The target was an ArnR1-like protein from Methanomicrobia containing a winged helix-turn-helix domain, and the sequence used may represent just one domain of it.

Target sequence: MNTEGMPLWKGTLDIPPKIGDDTKKMKRGVSTRSRWEIIQDILDVIVTTENRAKKTRIMKMAYLDWKNFQRHFGFLIDSGFIVEIDDPSEGTVYGLTRRGKELRSKLKDLELVVSV

Starting binder, a 72-residue minibinder: HSRVIKKLLKLEEGSDANRRRLVRVVREFLDIIGKEALIELLREIASRNINESFIEVIDEAIEILEEDAEEQ

Modelled complex:
């Protein structure tokens, strides 16, 4: 019911109201976002978790399945936007590099400019 | 890539204030993500429901980036 044009009034009405589980978030987050919207969401999740986020938390909060997550997360690590940090208390966590913060800032700038 | 920057600067100066701002952001992205990723980003932005004048200047920026790639 977030979106849209799925057959919600026919198929959804037949289903018990287990609403808002994985179906709602997965549908919206996985198939409708562009690559760069997904990247922006990943960067935002990391920043909002104090620049120290566990891999599985990033995947869940960015609403990604494993395959898409590995593709985009791998690109971000390999390109130097995200770095792995060995945290003594939490184990392996991830943060944005200086380049990653710059990328996030410029994606925000671009969004702002084109929305007027 | 210095030829690309010169052409983008020319496009920037030939644009009104809002489009100039957009071209400047595009030019700055080149240093961050490189030409190939920038072309992909610009195509995605142009596919959104945005102002037609922005689409036109984005298409010109893509042409500039693609011409440099063909030079190789």
């Amino acid at each position: 019911m977030n979106t849209e044009g799925m057959p919600l009034w026919k198929g959804t009405l037949d289903i018990p109201p287990k609403i808002g589980d994985d179906t709602k978030k997965m549908k919206r987050g996985v198939s409708t976002r562009s690559r760069w919207e997904i990247i922006q969401d990943i960067l935002d999740v990391i920043v909002t978790t104090e620049n120290r986020a566990k891999k599985t938390r990033i995947m869940k909060m960015a609403y990604l399945d494993w395959k898409n997550f590995q593709r985009h997360f791998g690109f971000l690590i390999d390109s130097g936007f995200i770095v792995e940090i060995d945290d003594p208390s939490e184990g392996t966590v991830y943060g944005l590099t200086r380049r990653g913060k710059e990328l996030r800032s410029k994606l925000k700038d671009l969004e702002l400019v084109v929305s007027v | 890539h210095s030829r690309v920057i010169k052409k983008l600067l020319k496009l920037e100066e030939g644009s009104d204030a809002n489009r100039r701002r957009l071209v400047r952001v595009v030019r700055e992205f080149l240093d961050i993500i490189g030409k190939e990723a920038l072309i992909e980003l610009l195509r995605e932005i142009a596919s959104r429901n945005i102002n037609e004048s922005f689409i036109e200047v984005i298409d010109e920026a893509i042409e500039i980036l693609e011409e440099d790639a063909e030079e190789q």

The site was a largely helical surface of the target, with a hydrophobic strip formed by Trp36, Leu103, Leu107, Leu110, Val113 and Val114, bordered by charged residues such as Arg35, Lys106 and Glu111. The binder covered it mainly with helices 2 and 3. Every structure and change in binding described here was computed, and none was measured. All substitutions were in the binder, and each design was compared with the baseline, the best design up to that point.

## Design 1: L22W

Leu22, in binder helix 2, rested against the target's Val113 and Val114. In the prediction, L22W appeared strongly detrimental to binding. The tryptophan kept both valines and reached target Leu110, while binder Phe54 picked up Val113. These added contacts do not explain the loss, though the indole may have been too bulky to sit comfortably between the helices.

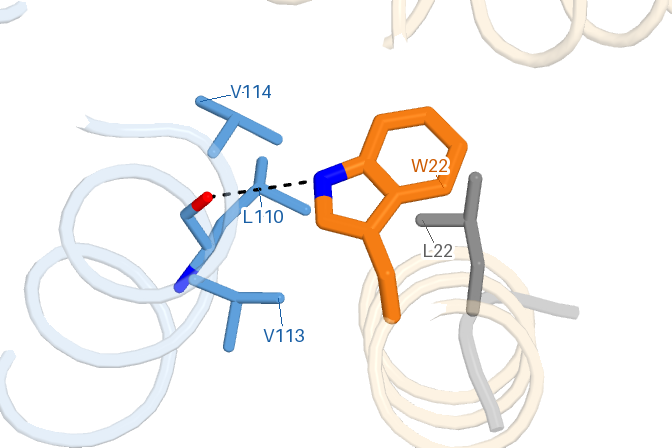
L22W beside Leu110, Val113 and Val114, with the old side chain in gray, the new one in orange and target residues in blue. In every panel, a dashed line is a polar contact in that particular model; a bond that most other predictions lack is treated as absent in the text.

## Design 2: E28F/I33H

In helix 2, Glu28 formed a salt bridge with target Lys106, and Ile33 lay against target Trp36. E28F/I33H probably impaired binding severely, according to the model. The binder could no longer be placed reliably. Losing a charge pair and putting a polar ring against a hydrophobic surface were both plausible causes, but could not be separated.

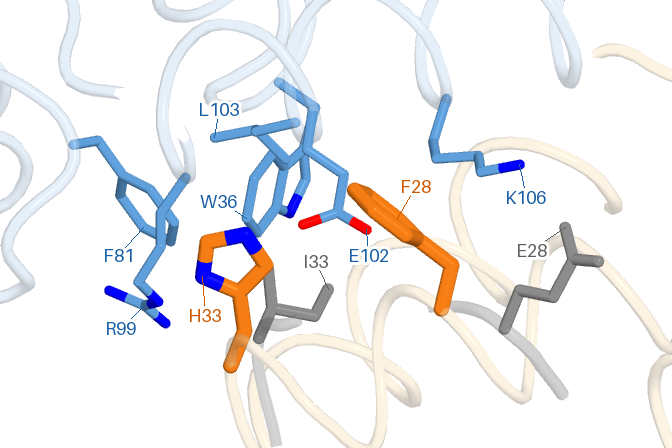
E28F/I33H overlaid on the earlier design's pose, with target Trp36, Phe81, Leu103 and Lys106 among the residues shown.

## Design 3: L41T/I45V

Leu41, in helix 3, touched the target's Trp36, Leu107 and Leu110, and Ile45 met Leu110 one turn along. The predicted effect of L41T/I45V on binding was highly detrimental. No dependable docking emerged. Both side chains had become shorter, and one more polar, which probably left the middle of the hydrophobic strip poorly covered.

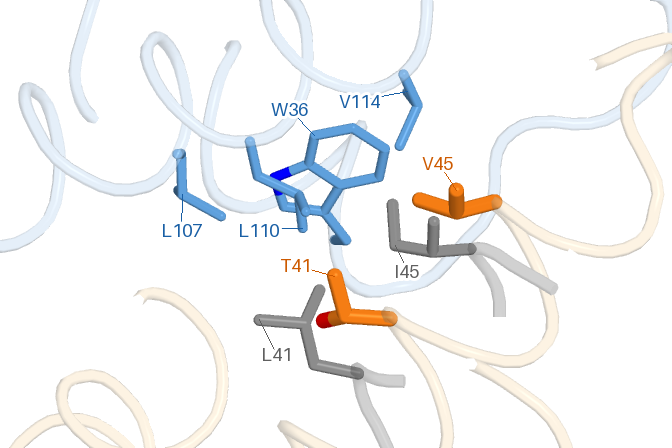
L41T/I45V with target Trp36, Leu107, Leu110 and Val114.

## Design 4: E44L/R48H

Glu44, in helix 3, hydrogen-bonded to target Ser34 and sat near the like charge of target Glu37. Arg48, in the following loop, paired with target Glu111. Carrying E44L/R48H, the binder was predicted to bind far worse than the baseline. Leu44 touched the target's Ser34 and Trp36 but offered no hydrogen bond, His48 made no lasting contact, and Leu41 lost target Leu107. The new hydrophobic contact apparently could not replace the polar ones.

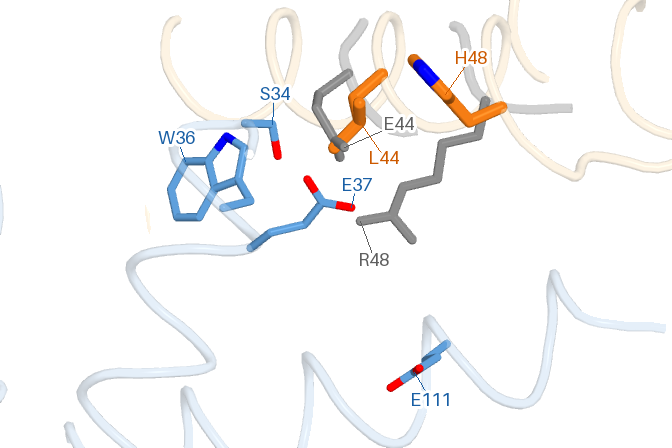
E44L/R48H with target Ser34, Trp36, Glu37 and Glu111.

## Design 5: I45K

Ile45 lay against target Leu110. I45K appeared inconsequential for predicted binding and was not kept. The lysine still touched Leu110 and added a salt bridge to target Glu111. Its aliphatic stem presumably stood in for isoleucine, while the charge pair may only have repaid the cost of stripping water from the charges.

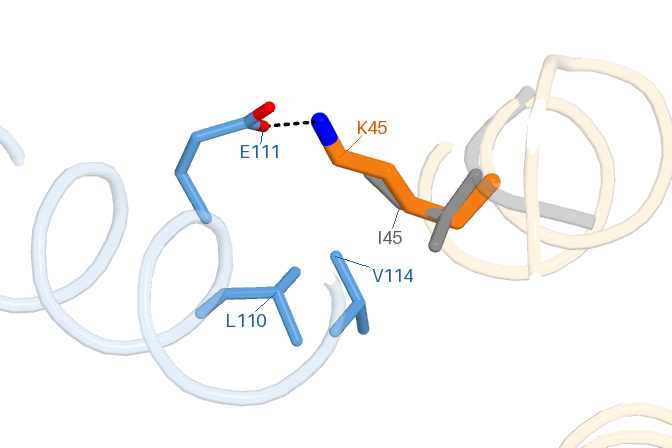
I45K with target Leu110, Glu111 and Val114.

## Design 6: I33E/E44M

Ile33 contacted target Trp36, and Glu44 held the hydrogen bond to target Ser34. Judging by the prediction, I33E/E44M probably weakened binding greatly. The model found no trustworthy arrangement of the complex. A carboxylate beside the indole could be costly to bury, and methionine is a poor hydrogen-bond partner for serine, so either substitution might have been responsible.

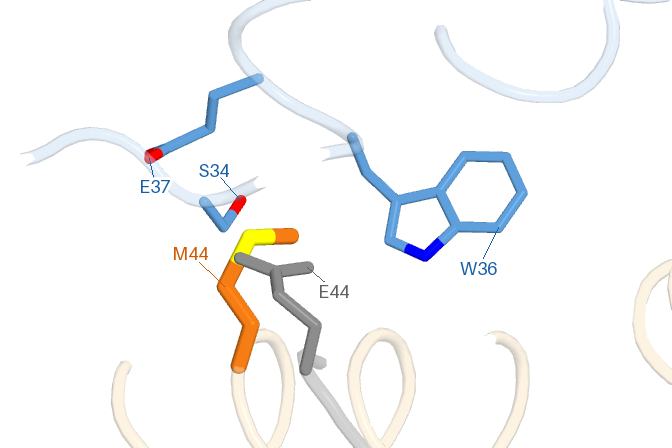
E44M with target Ser34, Trp36 and Glu37.

## Design 7: E44K

E44K reversed the charge of the binder residue that bonded to target Ser34 and lay close to target Glu37. Its computed effect on binding was strongly detrimental. Lys44 still touched Ser34, but the hydrogen bond was gone and no salt bridge to Glu37 formed. Together with the leucine and methionine designs, this suggested that accepting a hydrogen bond here mattered more than relieving the repulsion.

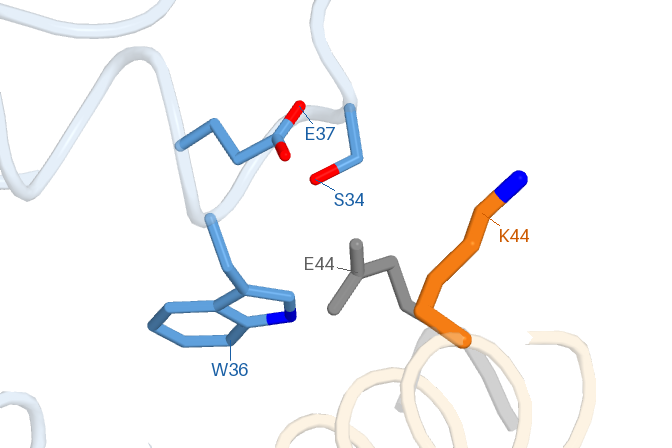
E44K with target Ser34, Trp36 and Glu37.

## Design 8: L22S/F54L

Leu22 covered the target's Val113 and Val114, and Phe54, in helix 4, covered Val114 and Val116. With L22S/F54L, the binder was expected to bind worse than the baseline. Ser22 only grazed Val113, Leu54 retained just Val114, and Leu41 lost target Leu107. Binder Asn49 gained a hydrogen bond to the Val114 backbone, which apparently did not make up for the thinner hydrophobic cover.

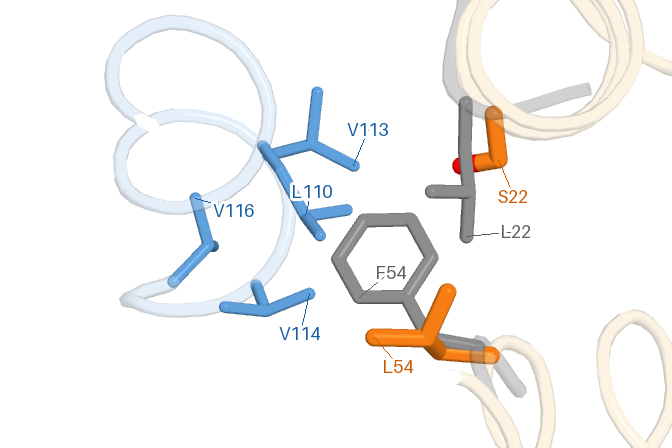
L22S/F54L with target Leu110, Val113, Val114 and Val116.

## Design 9: N51R

Asn51, in the loop before helix 4, had no persistent contact with the target. N51R appeared beneficial to binding in the model, and this design became the baseline. Arg51 brushed target Val116, and binder Glu40 gained a hydrogen bond to target Trp36. So light a touch explains little, although Val116 ends the modelled chain, and its terminal carboxylate could have attracted the arginine.

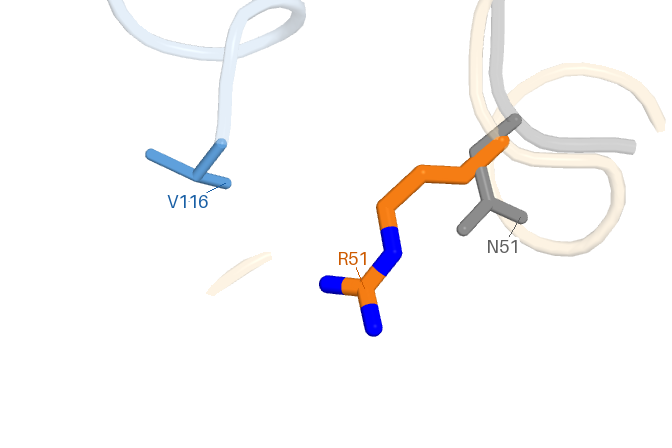
N51R with target Val116.

## Design 10: F29Y/R51E

Phe29, in helix 2, sat among the target's Leu103, Lys106, Leu107 and Leu110, while Arg51 just reached target Val116. The calculation indicated that F29Y/R51E probably impaired binding badly. The binder's position became uncertain. The tyrosine hydroxyl may have been unwelcome among leucines, or the glutamate may have been repelled by the target's chain end.

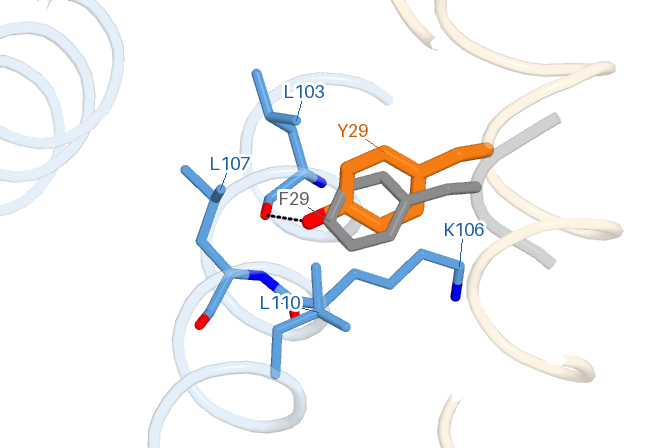
F29Y with target Leu103, Lys106, Leu107 and Leu110.

## Design 11: I50V

Ile50, in the same loop as Arg51, leaned on target Val114. The modelled effect of I50V on binding was detrimental. Valine kept that contact, and binder Arg48 gained a salt bridge to target Glu37, so the contacts gave no clear explanation. One carbon fewer may simply have meant a looser fit.

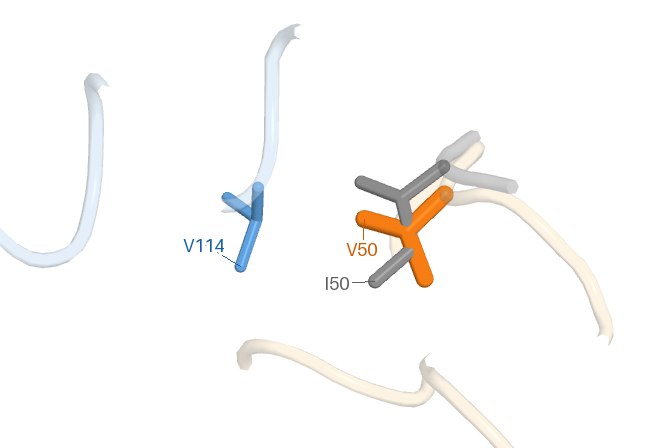
I50V with target Val114.

## Design 12: V25I/E40D

Val25, in helix 2, touched target Leu110. Glu40, in helix 3, made a salt bridge to target Arg35 and a hydrogen bond to target Trp36. Carrying V25I/E40D, the binder was predicted to bind better than the baseline, and both substitutions were retained. Ile25 spread across the target's Asp109, Leu110 and Val113. Asp40 preserved both polar interactions, and Glu44 gained a hydrogen bond to the Trp36 backbone. Fuller packing, a less flexible acidic side chain, or both may have helped.

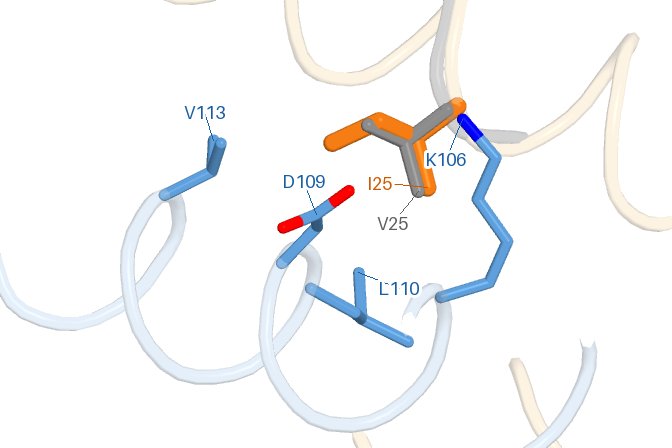
V25I with target Lys106, Asp109, Leu110 and Val113.

## Design 13: N18R/I45K

Asn18, in helix 2, skimmed the target's Val113 and Val116, and Ile45 now touched target Leu110 and Val114. N18R/I45K appeared to leave predicted binding about the same, so the baseline stood. Arg18 settled against Val116, and Lys45 again touched Leu110 and paired with target Glu111. However, binder positions 22 and 45 both lost Val114, and Glu44 lost its bond to the target backbone. Gains and losses seemed to cancel.

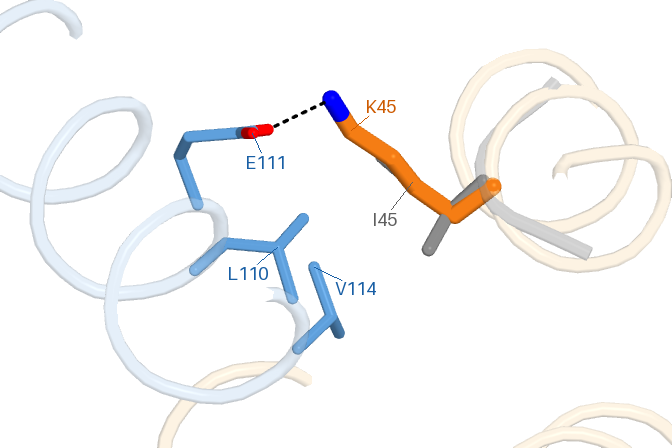
I45K with target Leu110, Glu111 and Val114.

## Design 14: I25A/F29L

Ile25 spanned the target's Asp109, Leu110 and Val113, and Phe29 met its Lys106, Leu107 and Leu110. By the model's estimate, I25A/F29L probably made little difference to binding, and it was not adopted. Ala25 kept only Leu110, Leu29 kept only Lys106, and binder Leu22 lost target Val113 and Val114. The contacts do not explain this tolerance, but it cautioned against crediting the earlier gain to Ile25 alone.

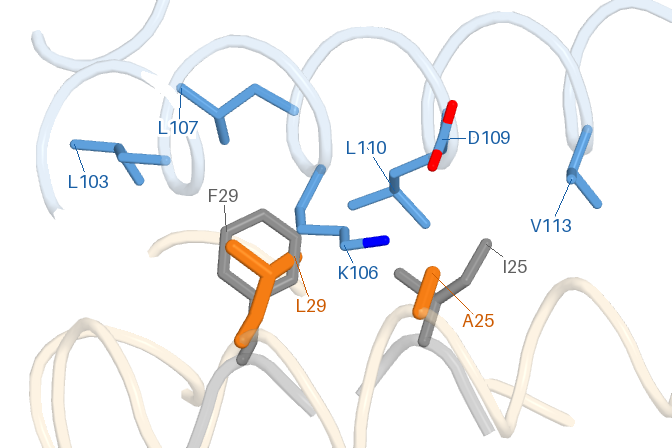
I25A/F29L with target Leu103, Lys106, Leu107, Asp109, Leu110 and Val113.

## Design 15: E28Q

Glu28 still formed its salt bridge with target Lys106. The predicted effect of E28Q on binding was neutral, and the glutamate stayed. Gln28 lay along Lys106 and hydrogen-bonded to it, while binder Phe29 regained target Leu103. A neutral polar partner therefore seemed sufficient for this lysine.

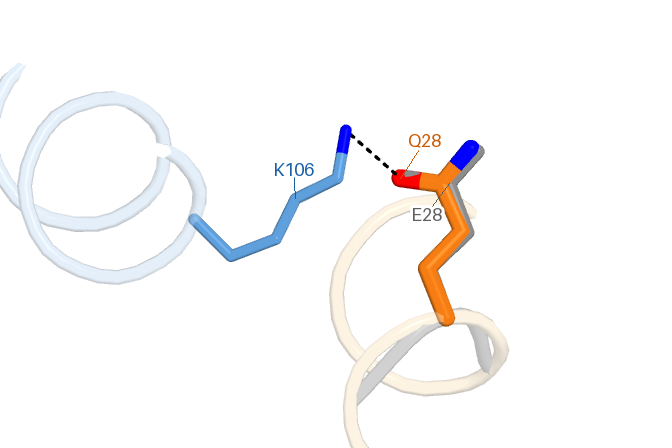
E28Q beside target Lys106, with the old binder superimposed on the new pose.

## Design 16: F29L/A37N

Phe29 contacted the target's Lys106, Leu107 and Leu110, and Ala37, in helix 3, touched target Trp36. With F29L/A37N, the binder was computed to bind better than the baseline, which it replaced. Leu29 kept only Lys106, but binder Ile33 picked up target Leu103. Asn37 hydrogen-bonded to target Arg35 and reached Phe75 as well as Trp36. The amide seemed well suited to this mixed polar and aromatic spot, although neither substitution was tested alone.

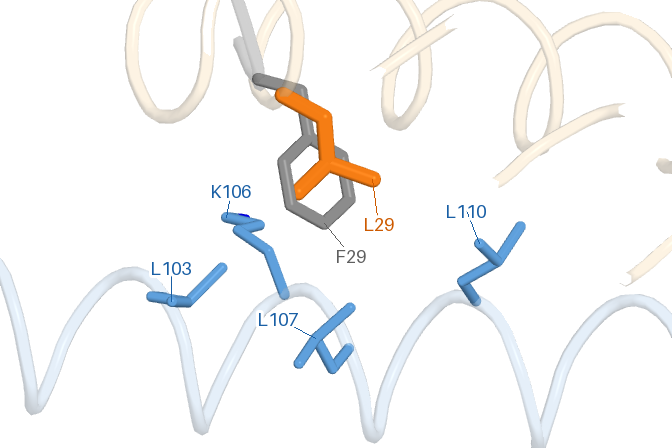
F29L with target Leu103, Lys106, Leu107 and Leu110.

## Design 17: N49E/E52P

Neither Asn49, in the loop, nor Glu52, in helix 4, had a stable contact with the target. N49E/E52P appeared inconsequential for modelled binding and was not carried forward. Neither new residue engaged the target, which probably explains the indifference, although binder Arg51 lost a hydrogen bond it had acquired to the backbone of target Val116.

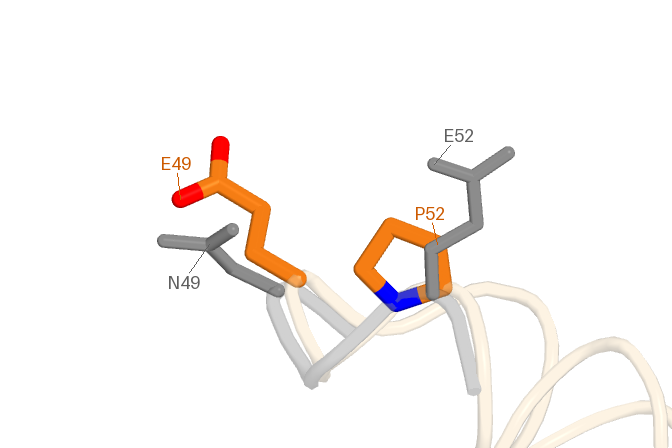
N49E/E52P, with no target residue near enough to be shown.

## What the target wanted

The best was design 16, carrying V25I/F29L/A37N/E40D/N51R. It was predicted to bind far better than the starting binder, with a confidently modelled interface.

Final sequence: HSRVIKKLLKLEEGSDANRRRLVRIVRELLDIIGKENLIDLLREIASRNIRESFIEVIDEAIEILEEDAEEQ

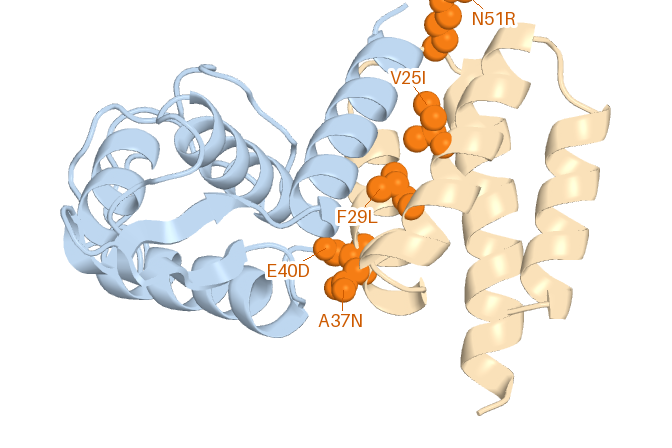
The final complex, with the target in pale blue, the binder in pale orange and the side chains that differ from the start as orange spheres.

The predictions favored well-fitted hydrophobic side chains along the target's strip: binder Leu41 against Trp36, Leu107 and Leu110, Ile33 against Trp36, Phe81 and Leu103, and Leu22, Ile50 and Phe54 around Val114. Binder Ile32, never varied, also contacted the target from Phe81 to Lys106. Positions 25 and 29 accepted smaller nonpolar residues, and position 45 tolerated lysine.

Around the target's Ser34, Arg35 and Trp36, they favored hydrogen-bonding partners, namely binder Asn37, Asp40 and especially Glu44. Glutamate or glutamine at binder position 28 suited target Lys106, and arginine at 51 was preferred near target Val116, though that preference may depend on the chain ending there.

They disfavored tryptophan at binder position 22, shortening Ile50 and replacing Glu44. On the weaker evidence of paired substitutions, they also argued against polar residues at 22, 29, 33 or 41 and against giving up Arg48. Extra contacts or salt bridges alone were no assurance of better predicted binding.